This page follows a minibinder of 88 residues designed against Gar1, a protein of the H/ACA RNA-protein complex, here from Thermoprotei. Gar1 belongs to the machinery that converts uridine to pseudouridine in RNA. Everything below, structures and binding outcomes alike, is computed; nothing has been measured.

Target sequence: MRRLGKVIRAKGRKIIVKATFAPRINQIVYGYDLNPIGRIADVFGPVNSPYVSVLLNVNVNGTKYLGRYLFIKPGFRHRR
Starting design: SYKEALKIFLRKMAERFGEEAAEELLKALKNDKKDRKVIERVFEKASKGEELTDEDFRAAYEVLRKVLGDNGDEIFEFMLKFFDLLNQ

Modelled complex:
Amino acid sequence: MRRLGKVIRAKGRKIIVKATFAPRINQIVYGYDLNPIGRIADVFGPVNSPYVSVLLNVNVNGTKYLGRYLFIKPGFRHRR
Amino acid sequence: SYKEALKIFLRKMAERFGEEAAEELLKALKNDKKDRKVIERVFEKASKGEELTDEDFRAAYEVLRKVLGDNGDEIFEFMLKFFDLLNQ
């Protein structure tokens, strides 16, 4: 797992993460508990420290993750 | 109302980040109707407890970054915390 960044806001079905790199849209996001919690919906802000919007899976309590690190799987090398 | 929420935010912003930052934001919003409408909209949604869309986050961030430069990131995050307090 690669550490994406820390949750700075969790409300409703939306989490905002301050990340250390730009992930790809629709990548699966994992909590600190390594459970899949949602998917990348948007990426904005500085390239080296973007804000990342995560759309939570149904019935995930986003407030559980507030102030915690979230994770994604390591990038998949795209065959050319 | 969103006007009262925005006024309180500017005061708290001045207390945390200095009066110059709050005055820069206020001045910029007086001088740019498009940017002002973005900020007013997100404050209105926040004061009603309405959820912000990805476009709301992006647009508000871009205004704060444009006006406040490097300070824009910290003030954007401060604004998000302020919004969450409005509904407690």
């Amino acid at each position: 797992m690669r550490r994406l960044g820390k949750v700075i806001r969790a409300k409703g079905r939306k989490i905002i993460v301050k990340a250390t790199f730009a992930p790809r849209i629709n990548q699966i996001v994992y909590g600190y508990d390594l459970n899949p919690i949602g998917r990348i919906a948007d990426v904005f802000g500085p390239v080296n420290s973007p804000y990342v919007s995560v759309l939570l899976n149904v019935n995930v309590n986003g407030t559980k993750y507030l102030g915690r690190y979230l994770f994604i799987k390591p990038g998949f090398r795209h065959r050319r | 109302s969103y006007k009262e929420a925005l006024k309180i935010f500017l005061r708290k912003m001045a207390e945390r980040f200095g009066e110059e930052a709050a005055e820069e934001l206020l001045k910029a919003l007086k001088n740019d109707k498009k940017d002002r409408k973005v900020i007013e909209r997100v404050f209105e949604k926040a004061s009603k407890g309405e959820e912000l869309t990805d476009e709301d986050f992006r647009a508000a961030y871009e205004v704060l970054r444009k006006v406040l430069g490097d300070n824009g990131d910290e003030i954007f995050e401060f604004m998000l915390k302020f919004f969450d307090l409005l509904n407690q």

The starting design lays two helices, 4 and 5, across a strand-rich face of the target. That face mixes greasy and aromatic residues (I8, I16, F44, Y51) with many positive charges (R9, K11, K14, K18) and one notable negative one, D42.

From helix 4, the binder's D54 pairs with K14 but also sits close to the like-charged D42. F57 rests on R9, I16 and F44, R58 forms a salt bridge with D42, and Y61 covers F44, G45 and Y51. From helix 5, D73 pairs with K18, F76 sits against F44 and Y51, E77 touches I8 and Y51, and L80 and D84 lie along R9. This design is the first reference. Each variant is compared with the reference of the moment and replaces it only if predicted to be better.

Variant 1: E77D

As a variant of the reference, E77D is predicted to be a much weaker binder of the target. The reference stays. E77 sits in helix 5, where it contacts I8 and Y51 and hydrogen-bonds to Y51. D77 keeps the hydrogen bond and the contact with Y51 but no longer touches I8, and D84 loses its packing against R9. The charge is the same, so the likely problem is reach: aspartate is one carbon shorter than glutamate.

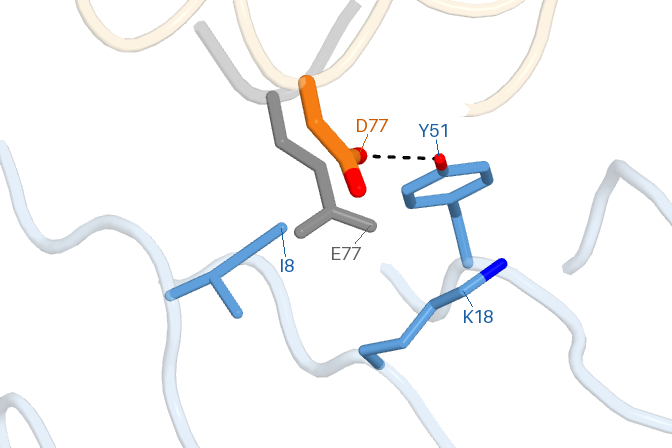
Close-up of E77D near target residues I8, K18 and Y51, with the old side chain in gray, the new one in orange and the target in blue. Dashes in these pictures mark polar contacts in a single prediction; the text goes by what most predictions agree on, which may be fewer bonds.

Variant 2: D54N

Re: D54N on this binder, the prediction is that it binds the target more loosely. The reference stays. D54, near the start of helix 4, has a salt bridge with K14, a hydrogen bond to S53 and an awkward closeness to D42. N54 still hydrogen-bonds to K14 and S53 and still touches D42. What goes is the negative charge. Losing the pairing with K14 probably costs more than easing the strain with D42 gives back.

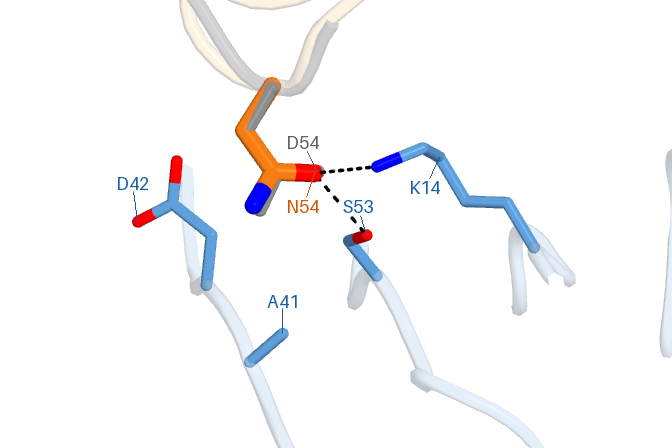
Close-up of D54N with target residues K14, A41, D42 and S53.

Variant 3: F57Y

The predicted change in binding for F57Y is an increase. The reference now carries Y57. F57, in the middle of the helix 4 contact, packs against R9, I16 and F44. Y57 keeps all three contacts and adds a hydrogen bond to R9. Nearby, G49 gains a backbone hydrogen bond to K11, E51 reaches G12 and D73 touches P46, while E77 loses I8 and D84 loses its packing on R9. A plausible reading is that tyrosine keeps the aromatic ring and adds a polar group that R9 can use.

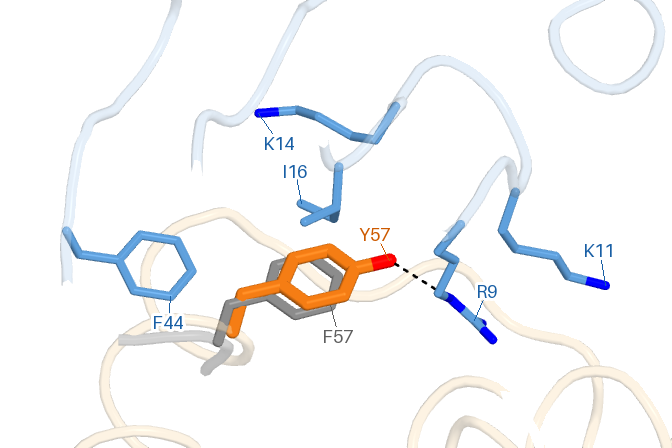
Close-up of F57Y with target residues R9, K11, K14, I16 and F44.

Variant 4: Y57K

Binding-wise, the Y57K variant is predicted to be badly impaired. The reference keeps Y57. K57 gives up the hydrogen bond to R9 and the packing on R9, I16 and F44, and places a positive charge close to R9. The loop contacts of G49 with K11 and E51 with G12 disappear too, as does the hydrogen bond from R58 to the backbone of V43; E77 regains I8. Like charges repel, and lysine has no ring to offer F44, which together probably account for the loss.

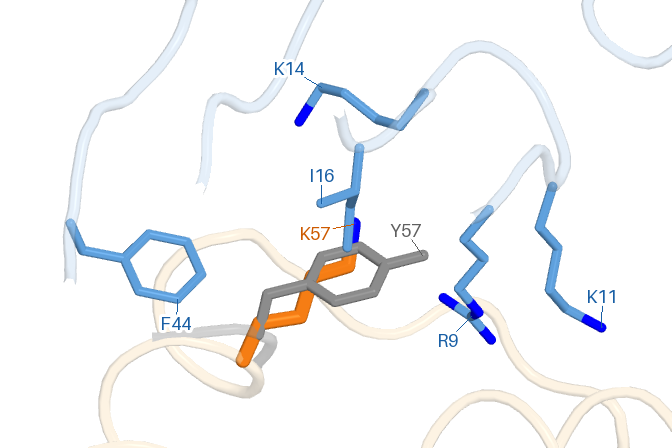
Close-up of Y57K with target residues R9, K11, K14, I16 and F44.

Variant 5: E51Y and L80M

The affinity of the E51Y, L80M variant for the target is predicted to decrease. The reference stays. E51 lies in the loop before helix 4, touching G12 and hydrogen-bonding to the backbone of R13. Y51 of the binder trades that hydrogen bond for packing on K11 and G12. In helix 5, L80 packs on I8 and R9, and its backbone hydrogen-bonds to R9; M80 adds I16 but loses the backbone bond. G49 and F83 also lose contacts, with K11 and R9. Each change gives up a hydrogen bond, but this variant can't say which one matters more.

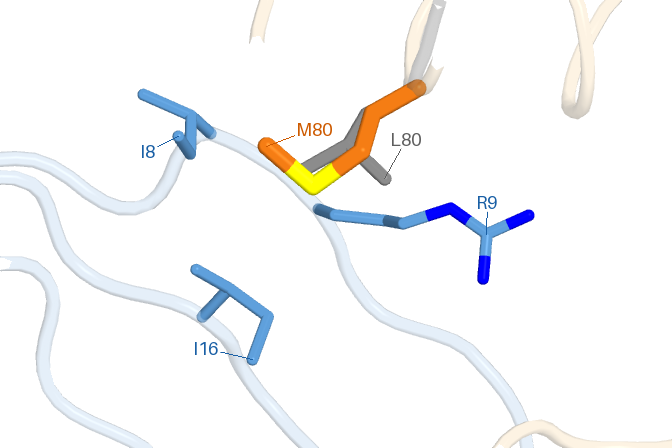
Close-up of L80M, one of the two changes, with target residues I8, R9 and I16.

Variant 6: D54P and D73S

As a variant of the reference, the pair D54P and D73S is predicted to be a stronger binder of the target. The reference now carries P54 and S73 alongside Y57. P54 drops the salt bridge with K14 and the contact with D42, and packs on K14 and S53 instead. S73 drops the salt bridge with K18 but keeps its backbone hydrogen bond to Y51. Other residues take over the freed lysines: E51 now pairs with K14, and E77 packs on K18. Y61 also reaches P46. That handover may be why losing two acids is tolerated here, but the two changes are never separated, so neither gets the credit.

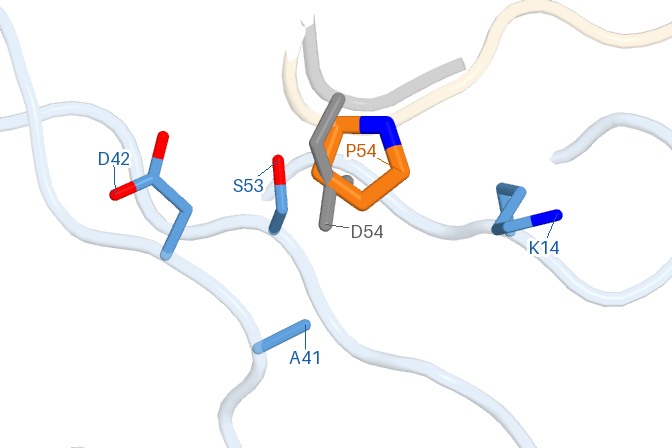
Close-up of D54P with target residues K14, A41, D42 and S53.

Variant 7: D84N and L86V

Re: D84N with L86V on this binder, the prediction is much looser binding. The reference stays. D84, late in helix 5, has a salt bridge with R9, while L86 has no steady contact with the target. With both changed, the model no longer settles on a reliable placement of the binder, so there are no new contacts to interpret. The size of the drop is unexplained.

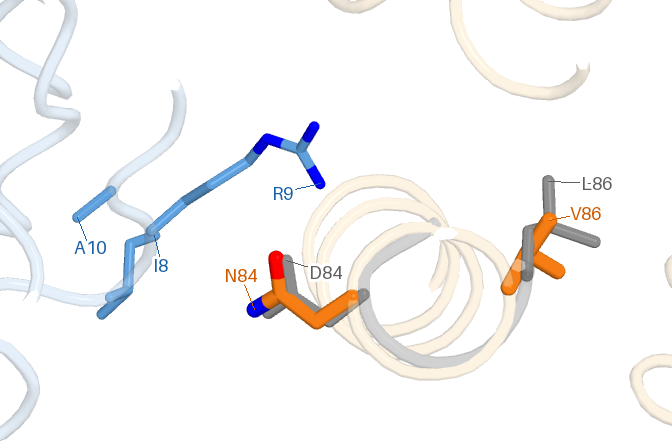
Close-up of D84N and L86V, laid onto the earlier design's pose, with target residues I8, R9 and A10.

Variant 8: E51F

The predicted change in binding for E51F is a large decrease. The reference stays. E51 now does several jobs: it packs on K11 and G12, hydrogen-bonds to the backbone of R13 and pairs with K14. F51 keeps only the packing, and F83 loses R9 as well. A greasy ring can't pair with a lysine or replace the hydrogen bond, which is the likely reason for the loss.

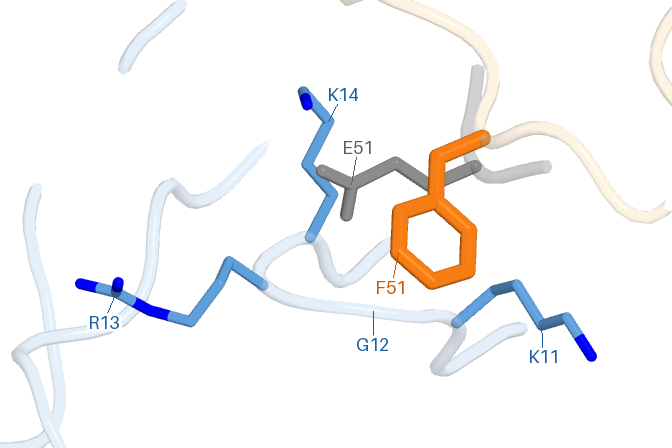
Close-up of E51F with target residues K11, G12, R13 and K14.

Variant 9: E77D

Binding-wise, the E77D variant, now made on the newer reference, is predicted to be impaired. The reference stays. E77 here packs on I8, K18 and Y51, pairs with K18 and hydrogen-bonds to Y51. D77 keeps the salt bridge, the hydrogen bond and the contact with Y51, but loses its packing on I8 and K18. As in the first variant, the charge survives and the reach does not.

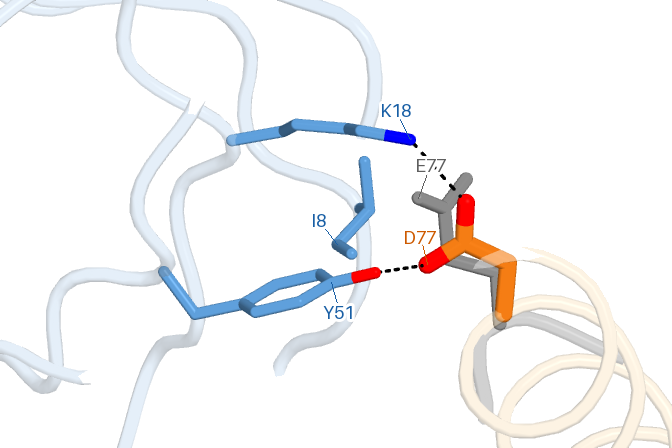
Close-up of E77D on the newer reference, with target residues I8, K18 and Y51.

Variant 10: D84N

The affinity of the D84N variant for the target is predicted to be maintained. The reference stays. N84 loses the salt bridge with R9 but hydrogen-bonds to R9 and to the backbone of I8, and packs on R9 and the target's L66. Small contacts shift elsewhere in both directions. The new hydrogen bonds plausibly make up for the missing charge.

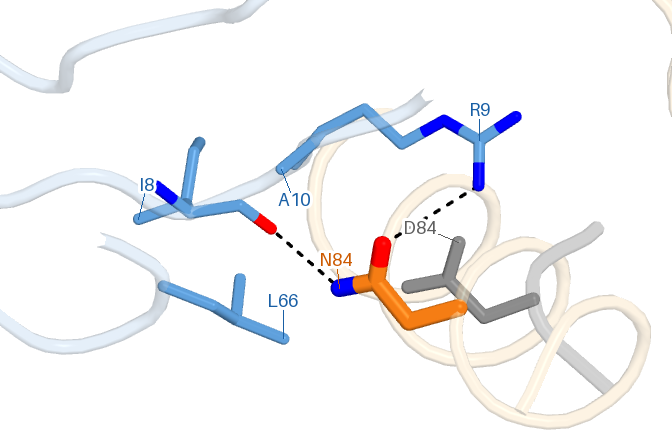
Close-up of D84N with target residues I8, R9, A10 and L66.

Variant 11: L86V

As a variant of the reference, L86V is predicted to be an equally effective binder of the target. The reference stays. Neither L86 nor V86 has a steady contact with the target, and the only shift is that E51 packs on K14. A swap between two greasy side chains away from the interface would be expected to matter little.

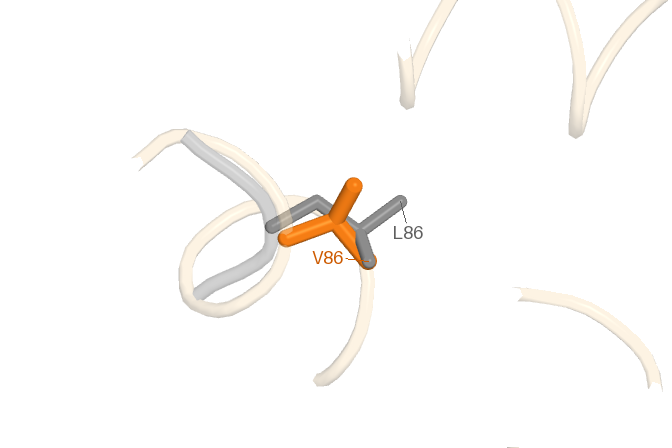
Close-up of L86V, with no target residue near enough to be drawn.

Variant 12: E77D and D84N

Re: E77D with D84N on this binder, the prediction is much looser binding. The reference stays. The changes touch two neighboring anchors on helix 5, E77 at I8, K18 and Y51, and D84 at R9. Once again the model finds no dependable placement. E77D is costly alone and D84N is not, yet the contacts can't show why the pair falls so far.

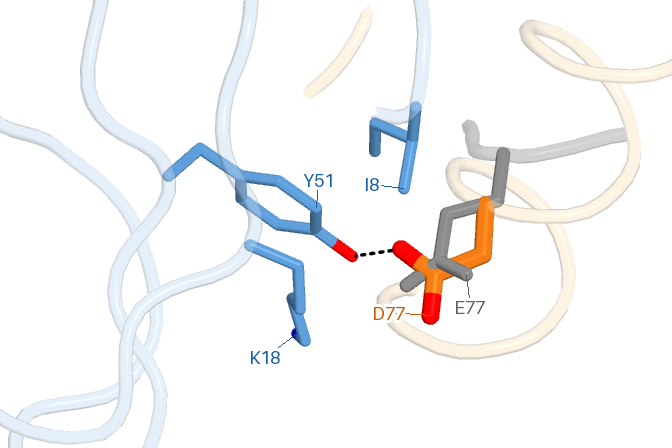
Close-up of E77D, one of the two changes, with target residues I8, K18 and Y51.

Variant 13: Y61W and E77D

The predicted change in binding for Y61W with E77D is a large decrease. The reference stays. W61 touches the same four residues as Y61: F44, G45, P46 and Y51. D77 again loses I8 and K18 packing while keeping its polar contacts. The shorter acid probably explains part of the loss. Tryptophan shows no sign of helping, but it is not tested alone.

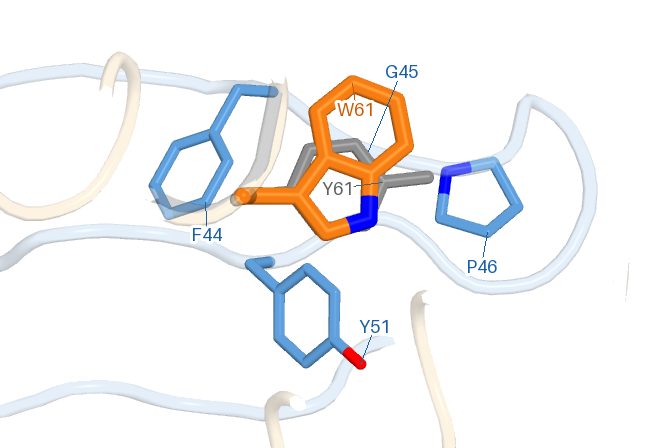
Close-up of Y61W, one of the two changes, with target residues F44, G45, P46 and Y51.

Variant 14: L80I

Binding-wise, the L80I variant is predicted to be impaired. The reference stays. I80 still packs on I8 and R9, but the backbone hydrogen bond to R9 is gone. Isoleucine is as greasy as leucine but branches closer to the backbone, so shape, rather than polarity, is the likely issue.

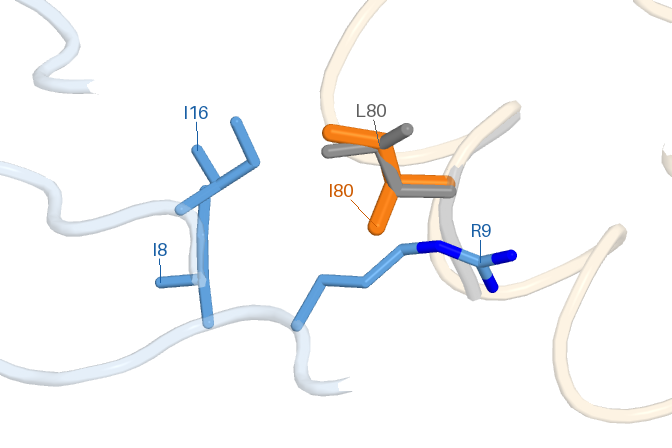
Close-up of L80I with target residues I8, R9 and I16.

Variant 15: G49P

The affinity of the G49P variant for the target is predicted to decrease. The reference stays. G49 sits in the loop before helix 4 and only grazes K11; P49 packs on it. The backbones of E50 and L52 gain hydrogen bonds to K14, and D84 pairs with K11. In exchange, E51 loses K11, G12 and its hydrogen bond to the backbone of R13. Proline is stiffer than glycine, so the loop probably resettles at E51's expense.

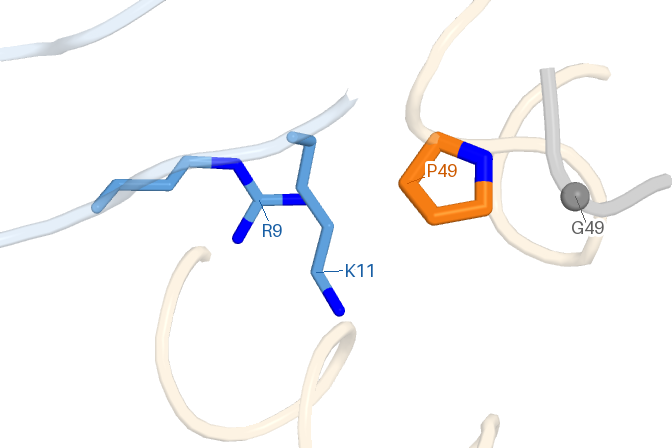
Close-up of G49P, the old binder laid onto the new pose, with target residues R9 and K11.

Variant 16: R65Y and D84N

As a variant of the reference, R65Y with D84N is predicted to be an equally effective binder of the target. The reference stays. Position 65, on helix 4, has no steady target contact with either side chain. N84 makes the same hydrogen bonds to R9 and the backbone of I8 as it does alone. R65Y therefore appears neutral.

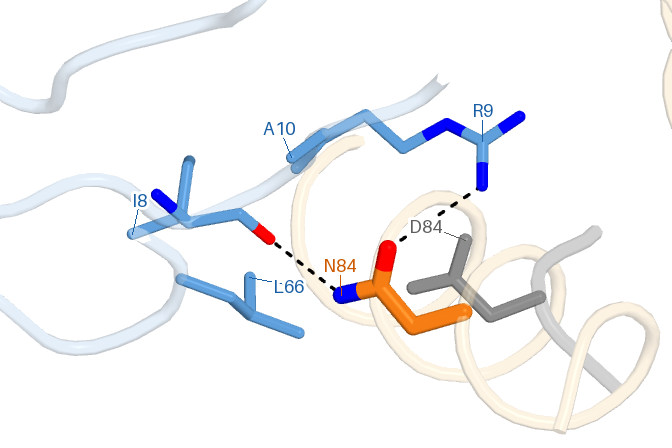
Close-up of D84N, one of the two changes, with target residues I8, R9, A10 and L66.

The final design

The overall best is the reference set by variant 6: the starting design with D54P, F57Y and D73S. It is predicted to bind better than the start, and its modelled interface is confident.

Final design: SYKEALKIFLRKMAERFGEEAAEELLKALKNDKKDRKVIERVFEKASKGEELTPEDYRAAYEVLRKVLGDNGSEIFEFMLKFFDLLNQ

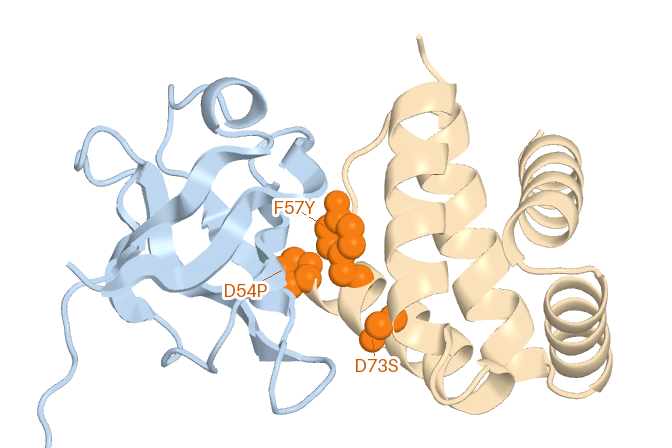
The whole final complex, with the target in pale blue, the binder in pale orange and the side chains that differ from the start as orange spheres.

What this target wants from a binder

The predictions favor a binder that covers the greasy patch with aromatic rings and meets the surrounding positive charges with well-placed acids.

On helix 4, position 57 wants an aromatic ring with a polar group: tyrosine is favored over phenylalanine, and lysine is to be avoided beside R9. Position 61 suits tyrosine, with tryptophan unproven. R58, which pairs with D42, and F76 on helix 5, which covers F44 and Y51, are never varied, so their value is inferred from contacts alone.

Position 51 wants glutamate, for K14 and the backbone of R13; aromatic replacements there fare worse, though one was tried only alongside L80M. The loop leading to it favors glycine at 49 over proline. Position 77 wants glutamate at full length, since aspartate loses I8 in every variant with a readable pose. Position 80 favors leucine over isoleucine, and probably over methionine.

Position 84 accepts aspartate or asparagine, but asparagine is risky when combined with other changes on helix 5. Proline at 54 and serine at 73 are favored as a pair, while asparagine at 54 is not. More acid is not automatically better: what seems to count is that K14 and K18 each keep a partner.